# Fitting a minibinder to a Terrilactibacillus DUF1499 protein

The starting design is a helical minibinder of 87 residues, resting mainly through its second and third helices on a DUF1499 domain-containing protein from Terrilactibacillus.

Target sequence: MKENGQVDFGVNNGQLLPCSKWPNGVSTDHRDPNRRMVPLSYKEVSMDTANSYLQDVLSTIPKTTIKVNDGHYVHVEYKTPILNLPHDAEFYFDEDKKILQFRSVSRVGIADFGMNKRWLQAVYSRLLKKLTIHHINHEDGGSVG

Starting binder: DLPEELAREVREVKERVRKEYAALSPAARIRAFESEAIKAADRIVRRYRRENGDDEDDEDDWAAAAKLLEQSPEALEIGAEFAKAQQ

Predicted structure:
């Protein structure tokens, strides 16, 4: 849909836009393995349910605001607790693969000292917990043993 | 209990950042300080929950650590000191 202009945020050809060359971003598609994270599978629930769980998780994190949510793409702004430094996070639900891709980048500064990854890990952990609890509560046909 | 332990850890983080990141710009050191402070707060929260029989429930890593830091006079004061130094 959108095309060749360098846009800081968004999805192009089913992928979130790449992080800058500076060590101030982390994503599921990152070229550098040290700044790459594993996408989160949501195959056991609908995209709408997974999106709802993501919204719940984000609501528990201080200084976090959802800027855009169109169902399959979510743009979040968050600020750090002491210095109030702004960051942008993005979440993209890839329905073909039933995975959630994500990215977090610092708006200021050329080095993030692990801040983007730490924030994403907190979201990831809480979202995974919600998906796991949902699966347990709704897997009644799984008593095989 | 947690606030007092955090205050000690944040002072230690300040000293460590001053030494380990002395070659960095003031702005980069401020970022390093905050990142290390968050890690320290997270470790404190996790240890406290484990020691008091609380399993990890809703709030964990960032949320609990961030709330503790936002309410820490020591952390806020050190943050302000770094900000003044780069004016």
């Amino acid at each position: 849909m959108k095309e060749n202009g360098q846009v800081d945020f968004g999805v192009n050809n089913g992928q979130l836009l790449p992080c800058s060359k500076w060590p101030n971003g982390v994503s599921t598609d990152h070229r550098d393995p040290n700044r790459r994270m594993v996408p989160l599978s949501y195959k056991e629930v609908s995209m709408d349910t997974a999106n709802s769980y993501l919204q719940d998780v984000l609501s528990t994190i201080p200084k976090t605001t959802i800027k855009v949510n169109d169902g399959h793409y979510v743009h979040v702004e968050y600020k750090t607790p002491i210095l109030n430094l702004p960051h942008d996070a993005e979440f993209y639900f890839d329905e073909d693969k039933k995975i959630l891709q994500f990215r977090s980048v610092s708006r200021v500064g050329i080095a993030d000292f692990g801040m983007n990854k730490r924030w994403l890990q907190a979201v990831y952990s809480r979202l995974l917990k919600k998906l796991t609890i949902h699966h347990i509560n709704h897997e009644d046909g799984g008593s095989v043993g | 209990d947690l606030p007092e332990e955090l205050a000690r850890e944040v002072r230690e983080v300040k000293e460590r950042v001053r030494k380990e990141y002395a070659a960095l710009s003031p702005a980069a050191r401020i970022r390093a300080f905050e990142s290390e402070a968050i890690k320290a707060a997270d470790r404190i929260v996790r240890r406290y929950r484990r020691e008091n029989g609380d399993d990890e429930d809703d709030e964990d890593d960032w949320a609990a650590a961030a709330k503790l830091l936002e309410q820490s006079p020591e952390a806020l004061e050190i943050g302000a000191e770094f900000a003044k130094a780069q004016q």

Helix 2 lies across the target's Ile82, Leu83, Phe113 and Met115. Helix 3 meets target Ile61, Pro62, Pro81 and Trp119, and the acidic loop before it approaches target Arg126. All structures and outcomes here are computed, and none is a laboratory measurement. Each round modifies the best design so far, called the reference.

## 1. I38V

True or false: I38V changes predicted binding very little.

Prediction: False; binding improves.

Valine, one carbon smaller, keeps the helix 2 isoleucine's contacts with target Pro81 and Met115. Binder Ser35 now reaches Met115 too, while binder Glu70 loses target Lys63 and Pro81. The smaller side chain may let the helix settle more comfortably. This variant becomes the reference.

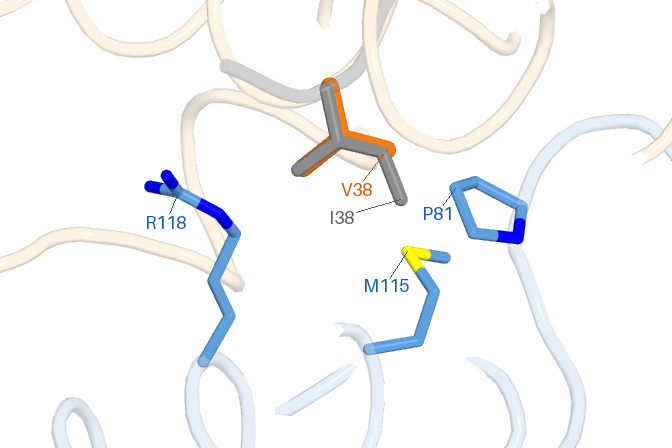
I38V near Pro81, Met115 and Arg118, with the old side chain gray, the new one orange and target residues blue. Throughout, dashed lines are the polar contacts of just the one model drawn; the description keeps to bonds found in a majority of the models.

## 2. A32L+A37D+D42H

In which direction does A32L+A37D+D42H push modelled binding?

Prediction: Sharply downward.

No reliable pose emerges. These helix 2 replacements add bulk against target Phe113, put a charge near hydrophobic target Ile82 and remove the acid paired with target Arg118. Any of them could be responsible.

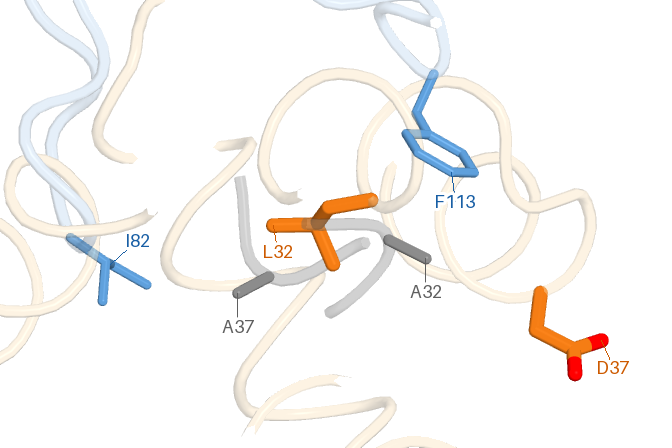
A37D and A32L overlaid on the reference pose, near target Ile82 and Phe113.

## 3. K39E+D60A+A63S+E70V

What is your view: should K39E+D60A+A63S+E70V make the binder stick better?

Prediction: No, binding becomes much worse.

In the reference, binder Lys39, Asp60 and Ala63 touch target Arg118, Ala122 and Ile61 respectively, while Glu70 only grazes the target. The variant has no dependable placement, so the effects of three charge changes and an added hydroxyl cannot be separated.

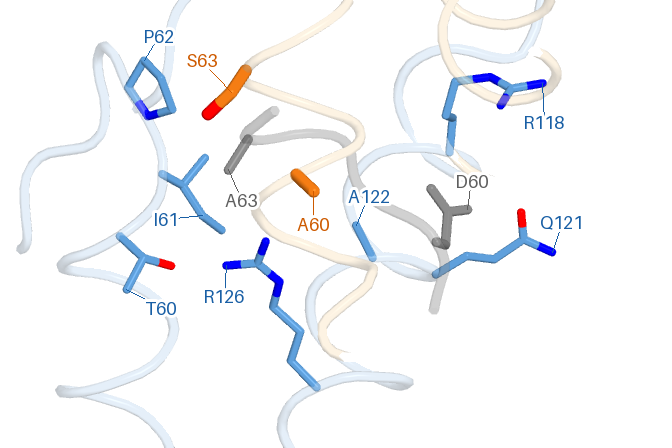
A63S and D60A overlaid on the reference pose, near target Ile61, Ala122 and Arg126.

## 4. L24A

Is predicted binding preserved in the L24A variant?

Prediction: No, it is greatly reduced.

From the loop before helix 2, binder Leu24 leans on target Phe113; alanine makes no consistent target contact. One lost contact hardly explains so large a drop, and the leucine may also support the binder's own fold.

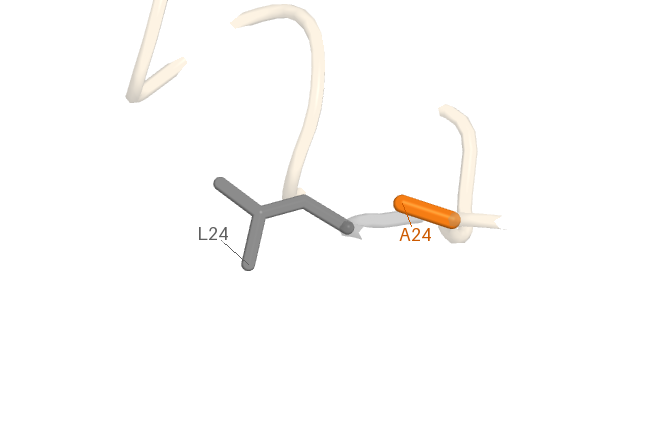
L24A, with the old binder overlaid on the new pose and no target residue close enough to draw.

## 5. K67L

Where does K67L land relative to the reference?

Prediction: Far below it.

Binder Lys67, on helix 3, rests against target Pro62. Leucine might seem a natural partner for a proline ring, yet no convincing complex forms. Lysine's reach or charge may matter here.

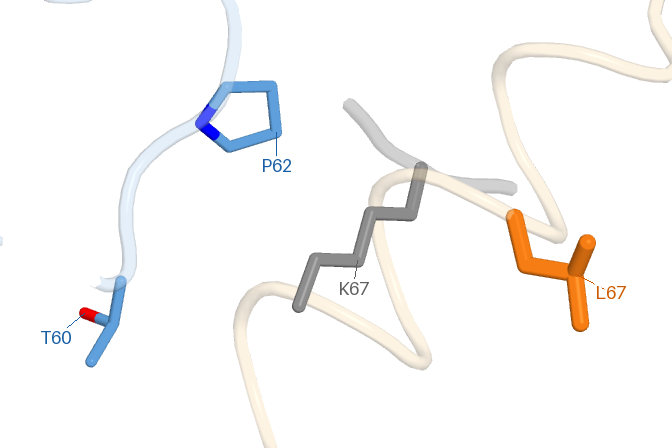
K67L overlaid on the reference pose, beside target Thr60 and Pro62.

## 6. K67T

True or false: K67T changes predicted binding very little.

Prediction: False; binding deteriorates badly.

Threonine is polar, but short, uncharged and less comfortable in a helix. Again the binder's placement is uncertain, suggesting that polarity alone cannot replace lysine beside target Pro62.

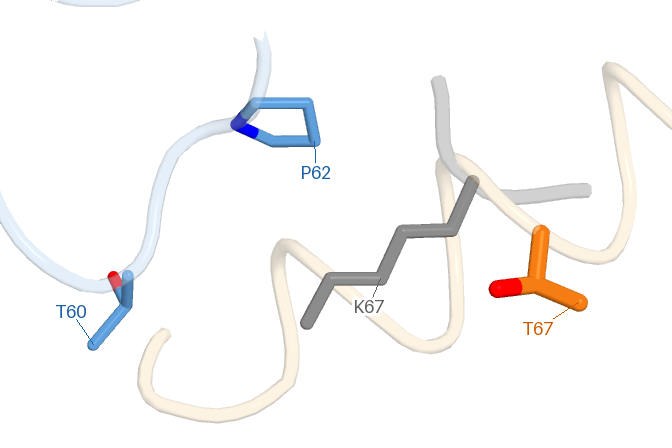
K67T overlaid on the reference pose, beside target Thr60 and Pro62.

## 7. L69K

Which way does L69K move modelled binding?

Prediction: Steeply downward.

Binder Leu69, on helix 3, covers target Pro81 and Ile82. With lysine there is no trustworthy pose, plausibly because a charged group would have to shed water against a nonpolar patch.

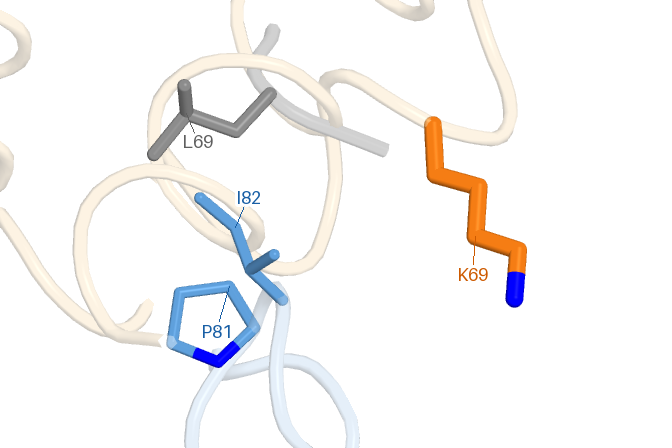
L69K overlaid on the reference pose, beside target Pro81 and Ile82.

## 8. E34V+S35W+E59W+D61W

Would you expect E34V+S35W+E59W+D61W to tighten binding?

Prediction: No, it weakens binding greatly.

Binder Glu34 hydrogen-bonds to target Thr80 and the backbone of Ile82 and Leu83, and binder Ser35 to the target's Phe113 backbone. Binder Asp61 pairs with target Arg126, which Glu59 grazes. The replacements strip these polar groups and add three bulky rings, leaving no credible pose and no single culprit.

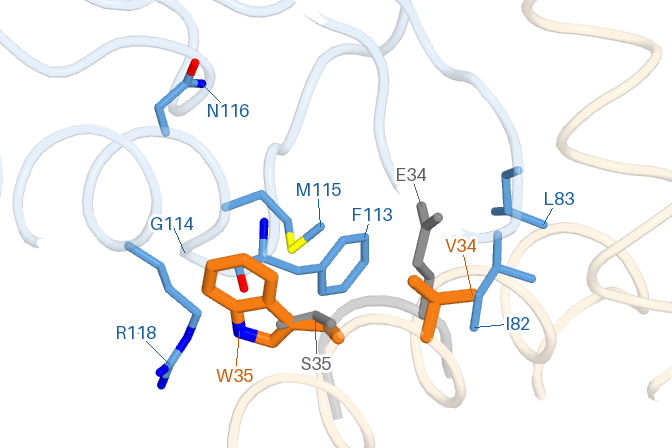
E34V and S35W overlaid on the reference pose, near target Ile82, Leu83, Phe113 and Met115.

## 9. A28W+A32E+E34W+G79V

Does predicted binding survive A28W+A32E+E34W+G79V?

Prediction: No, it falls a long way.

The binder finds no clear seat. Two alanines near target Phe113 become bulky or charged, Glu34 loses its carboxylate, and helix 4's Gly79 gains a side chain near target Ile82 and Leu83. Crowding and lost hydrogen bonds are both plausible causes.

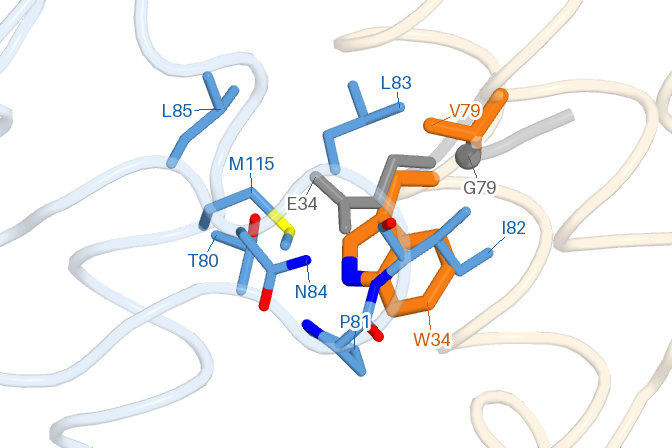
E34W and G79V overlaid on the reference pose, near target Thr80, Ile82 and Leu83.

## 10. E34K+K39M+E59L+E70G

Where does E34K+K39M+E59L+E70G stand against the reference?

Prediction: Far below it.

The pose is unresolved. Lysine at binder position 34 cannot accept hydrogen bonds from the target backbone as glutamate can. But the binder also loses charges near target Arg118 and Arg126, and glycine may loosen helix 3, so blame remains open.

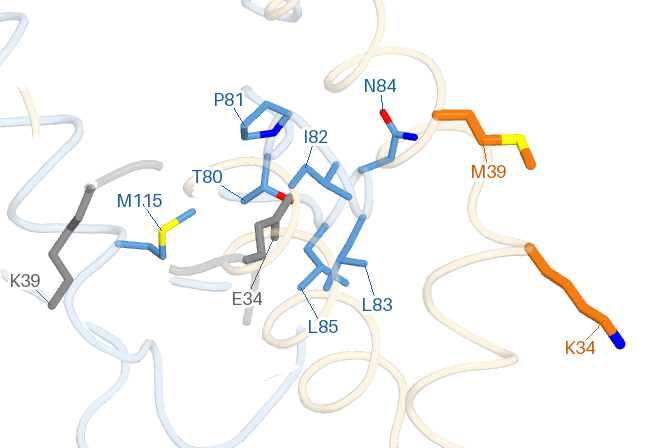
E34K and K39M overlaid on the reference pose, near target Thr80, Ile82, Leu83 and Met115.

## 11. I30W+V38N+K67G

True or false: I30W+V38N+K67G barely alters predicted binding.

Prediction: False; binding deteriorates severely.

The binder docks differently. Its residue 30 leaves target Leu83 for Pro23 and Ala111, and Gly67 no longer covers target Pro62. Binder Asn38 trades packing on target Pro81 and Met115 for hydrogen bonds to Arg118 and the Phe113 backbone. These apparently cannot compensate for the lost nonpolar fit.

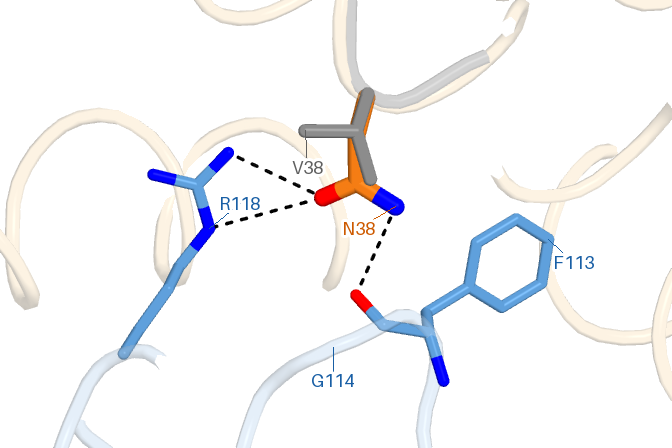
V38N near target Phe113, Gly114 and Arg118, with the old binder overlaid on the new pose.

## 12. A28M+W62Y+A63V

In which direction does A28M+W62Y+A63V push modelled binding?

Prediction: Upward.

Where alanine only brushed target Phe113, binder Met28 packs against it and Ile110. On helix 3, Tyr62 keeps target Pro81, Arg118 and Trp119 but releases Met115, while Val63 adds target Arg126 to its Ile61 contact. Binder Glu70 regains target Lys63 and Pro81. Fuller packing probably helps, though the credit cannot be divided. All three replacements enter the reference.

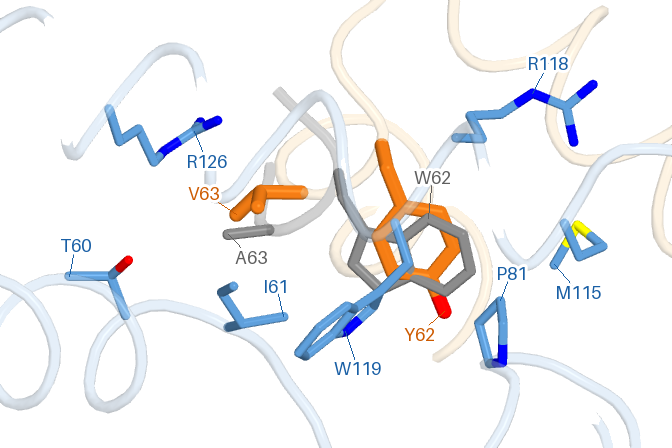
W62Y and A63V among target Ile61, Pro81, Arg118, Trp119 and Arg126.

## 13. I30W+R31S+E34Y

Would you expect I30W+R31S+E34Y to improve the binder's grip?

Prediction: No, binding becomes much worse.

The pose slips. Binder Trp30 scarcely reaches target Leu83, and Ser31 lacks arginine's hydrogen bonds to target His87 and the Val108 backbone. Binder Tyr34 still packs against target Thr80 and Ile82 but makes none of glutamate's hydrogen bonds. Neighboring binder Phe33 and Val38 also lose contacts, suggesting that helix 2 is poorly seated.

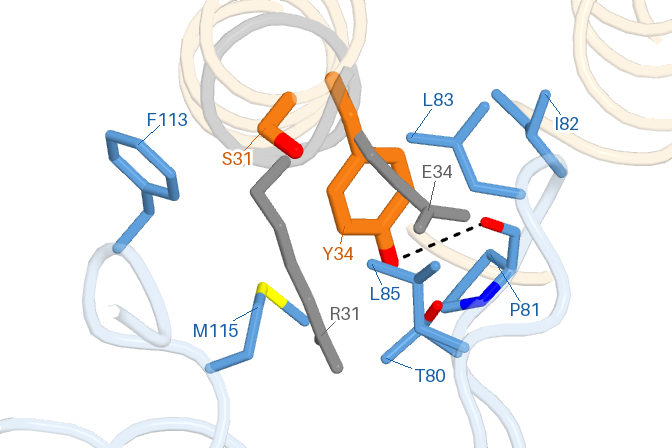
E34Y and R31S near target Thr80, Ile82, Leu85 and Phe113.

## 14. A32S+Y62F+L69E

Is predicted binding preserved with A32S+Y62F+L69E?

Prediction: No, it is much reduced.

In a changed pose, binder Ser32 loses target Phe113, and Phe62 gains target Ile61 but leaves Arg118. Binder Glu69 abandons target Pro81 and hydrogen-bonds to Thr80 and the Ile82 backbone, partners of Glu34 in the reference. The second acid may compete for that site, although it is not tested alone.

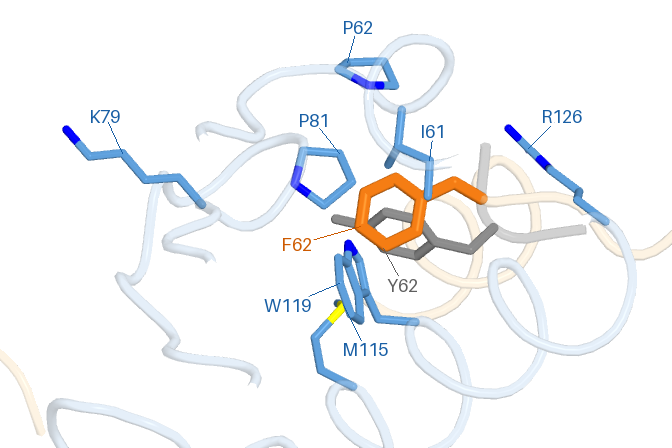
Y62F near target Ile61, Pro81, Met115 and Trp119.

## 15. K67R

Where does K67R land relative to the reference?

Prediction: On par.

Arginine keeps the contact with target Pro62 and adds a hydrogen bond to the target's Thr60 backbone, while binder Leu24 loses target Phe113. Set beside leucine and threonine, this suggests that the position suits a long, positive side chain. The reference keeps lysine.

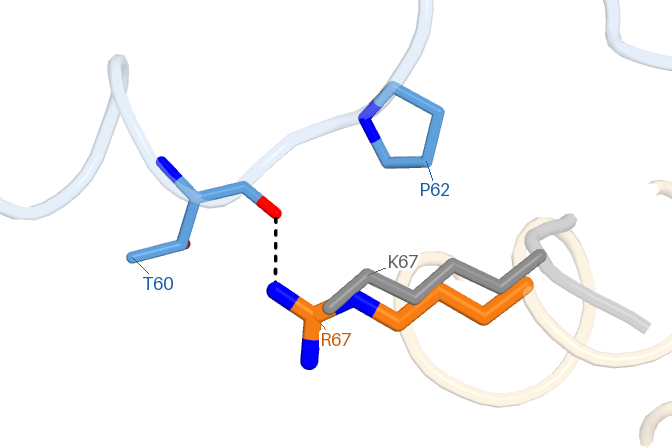
K67R beside target Thr60 and Pro62.

## 16. R31A

True or false: R31A changes predicted binding very little.

Prediction: True.

Alanine on helix 2 still touches target Phe113, but gives up packing on Leu85 and hydrogen bonds to His87 and the Val108 backbone. Binder Ser35 gains a hydrogen bond to target Arg118. Despite its many contacts, the arginine appears dispensable. The reference is unchanged.

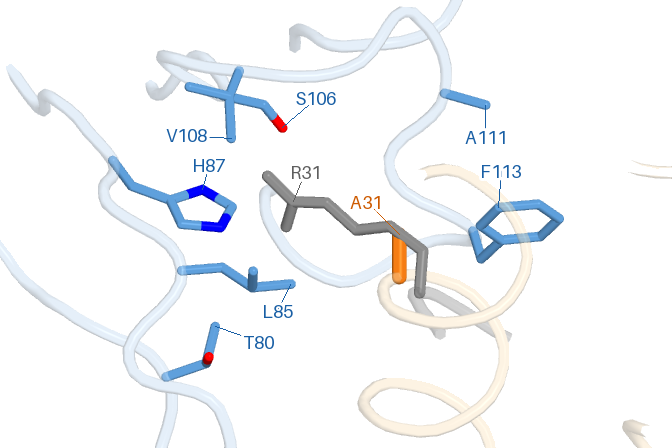
R31A near target Leu85, His87, Val108 and Phe113.

## 17. I30M+R31A+A37S+D61S

Which way does I30M+R31A+A37S+D61S move modelled binding?

Prediction: Upward.

Binder Met30 and Ala31 retain target Leu83 and Phe113 respectively, and Ser37 still only skims target Ile82. Binder Ser61 exchanges aspartate's salt bridge with target Arg126 for a hydrogen bond to Arg118. That arginine also pairs with binder Asp42, and now has binder Arg46 nearby instead of Lys39. Since R31A alone is neutral, the gain probably involves the other replacements, perhaps through this rearrangement. All four are carried forward.

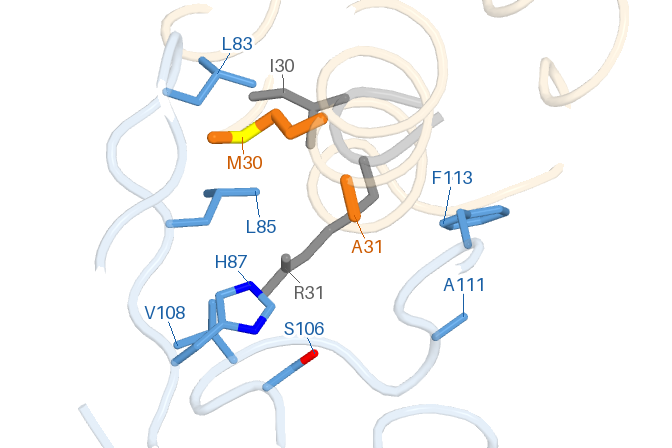
R31A and I30M near target Leu83, Leu85 and Phe113.

## 18. M28I+E34D+E59L+L69V

What is your view: should M28I+E34D+E59L+L69V strengthen binding?

Prediction: No, it makes binding far worse.

No reliable pose remains. Three replacements look conservative but shorten the binder's reach: position 28 toward target Ile110 and Phe113, 34 toward Thr80, and 69 toward Pro81 and Ile82. Leu59 also cannot keep glutamate's salt bridge with target Arg126. Their separate costs are unknown.

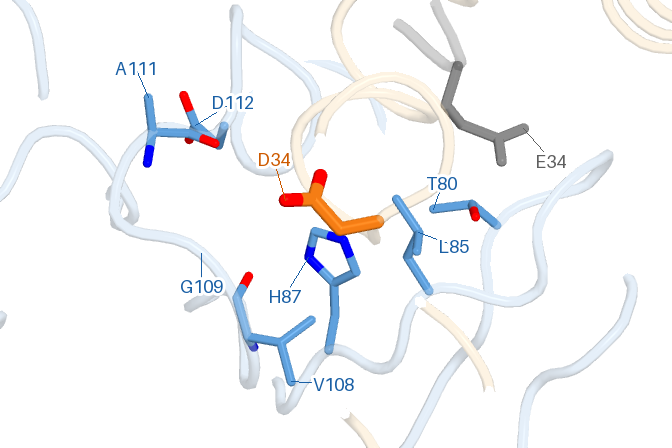
E34D overlaid on the reference pose, with target Thr80, Leu85 and His87.

## What this target wants

The best design comes from round 17 and carries A28M+I30M+R31A+A37S+I38V+D61S+W62Y+A63V. Its interface is confidently modelled, and its predicted binding is far better than that of the start.

Final binder: DLPEELAREVREVKERVRKEYAALSPAMRMAAFESESVKAADRIVRRYRRENGDDEDDEDSYVAAAKLLEQSPEALEIGAEFAKAQQ

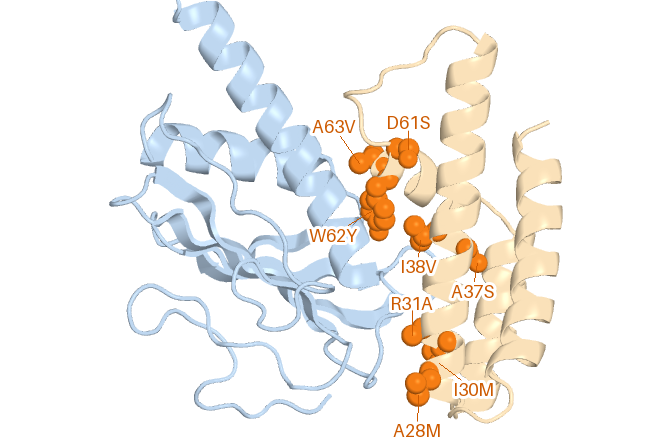
The final complex, with the target pale blue, the binder pale orange and side chains that differ from the start as orange spheres.

The predictions favor a closely fitted nonpolar surface. Binder Met28, Ala31 and Ala32 surround target Phe113, and Met30 covers target Leu83. Binder Val38 meets target Pro81 and Met115, and Leu69 covers Pro81 and Ile82. Aromatic binder Tyr62 lies against target Trp119, with Val63 on target Ile61.

Among polar binder residues, they favor Glu34 for the target's Thr80 and neighboring backbone, Ser35 for the Phe113 backbone, and lysine or arginine at 67 over target Pro62. Binder Asp42, Glu59, Asp60 and Ser61 supply acidic or hydroxyl partners for target Arg118 and Arg126.

Single replacements warn against trimming binder Leu24 to alanine, putting lysine at 69, or using short, uncharged residues at 67. Replacing Glu34 or adding tryptophans to helix 2 also looks risky, though that evidence comes only from combined replacements.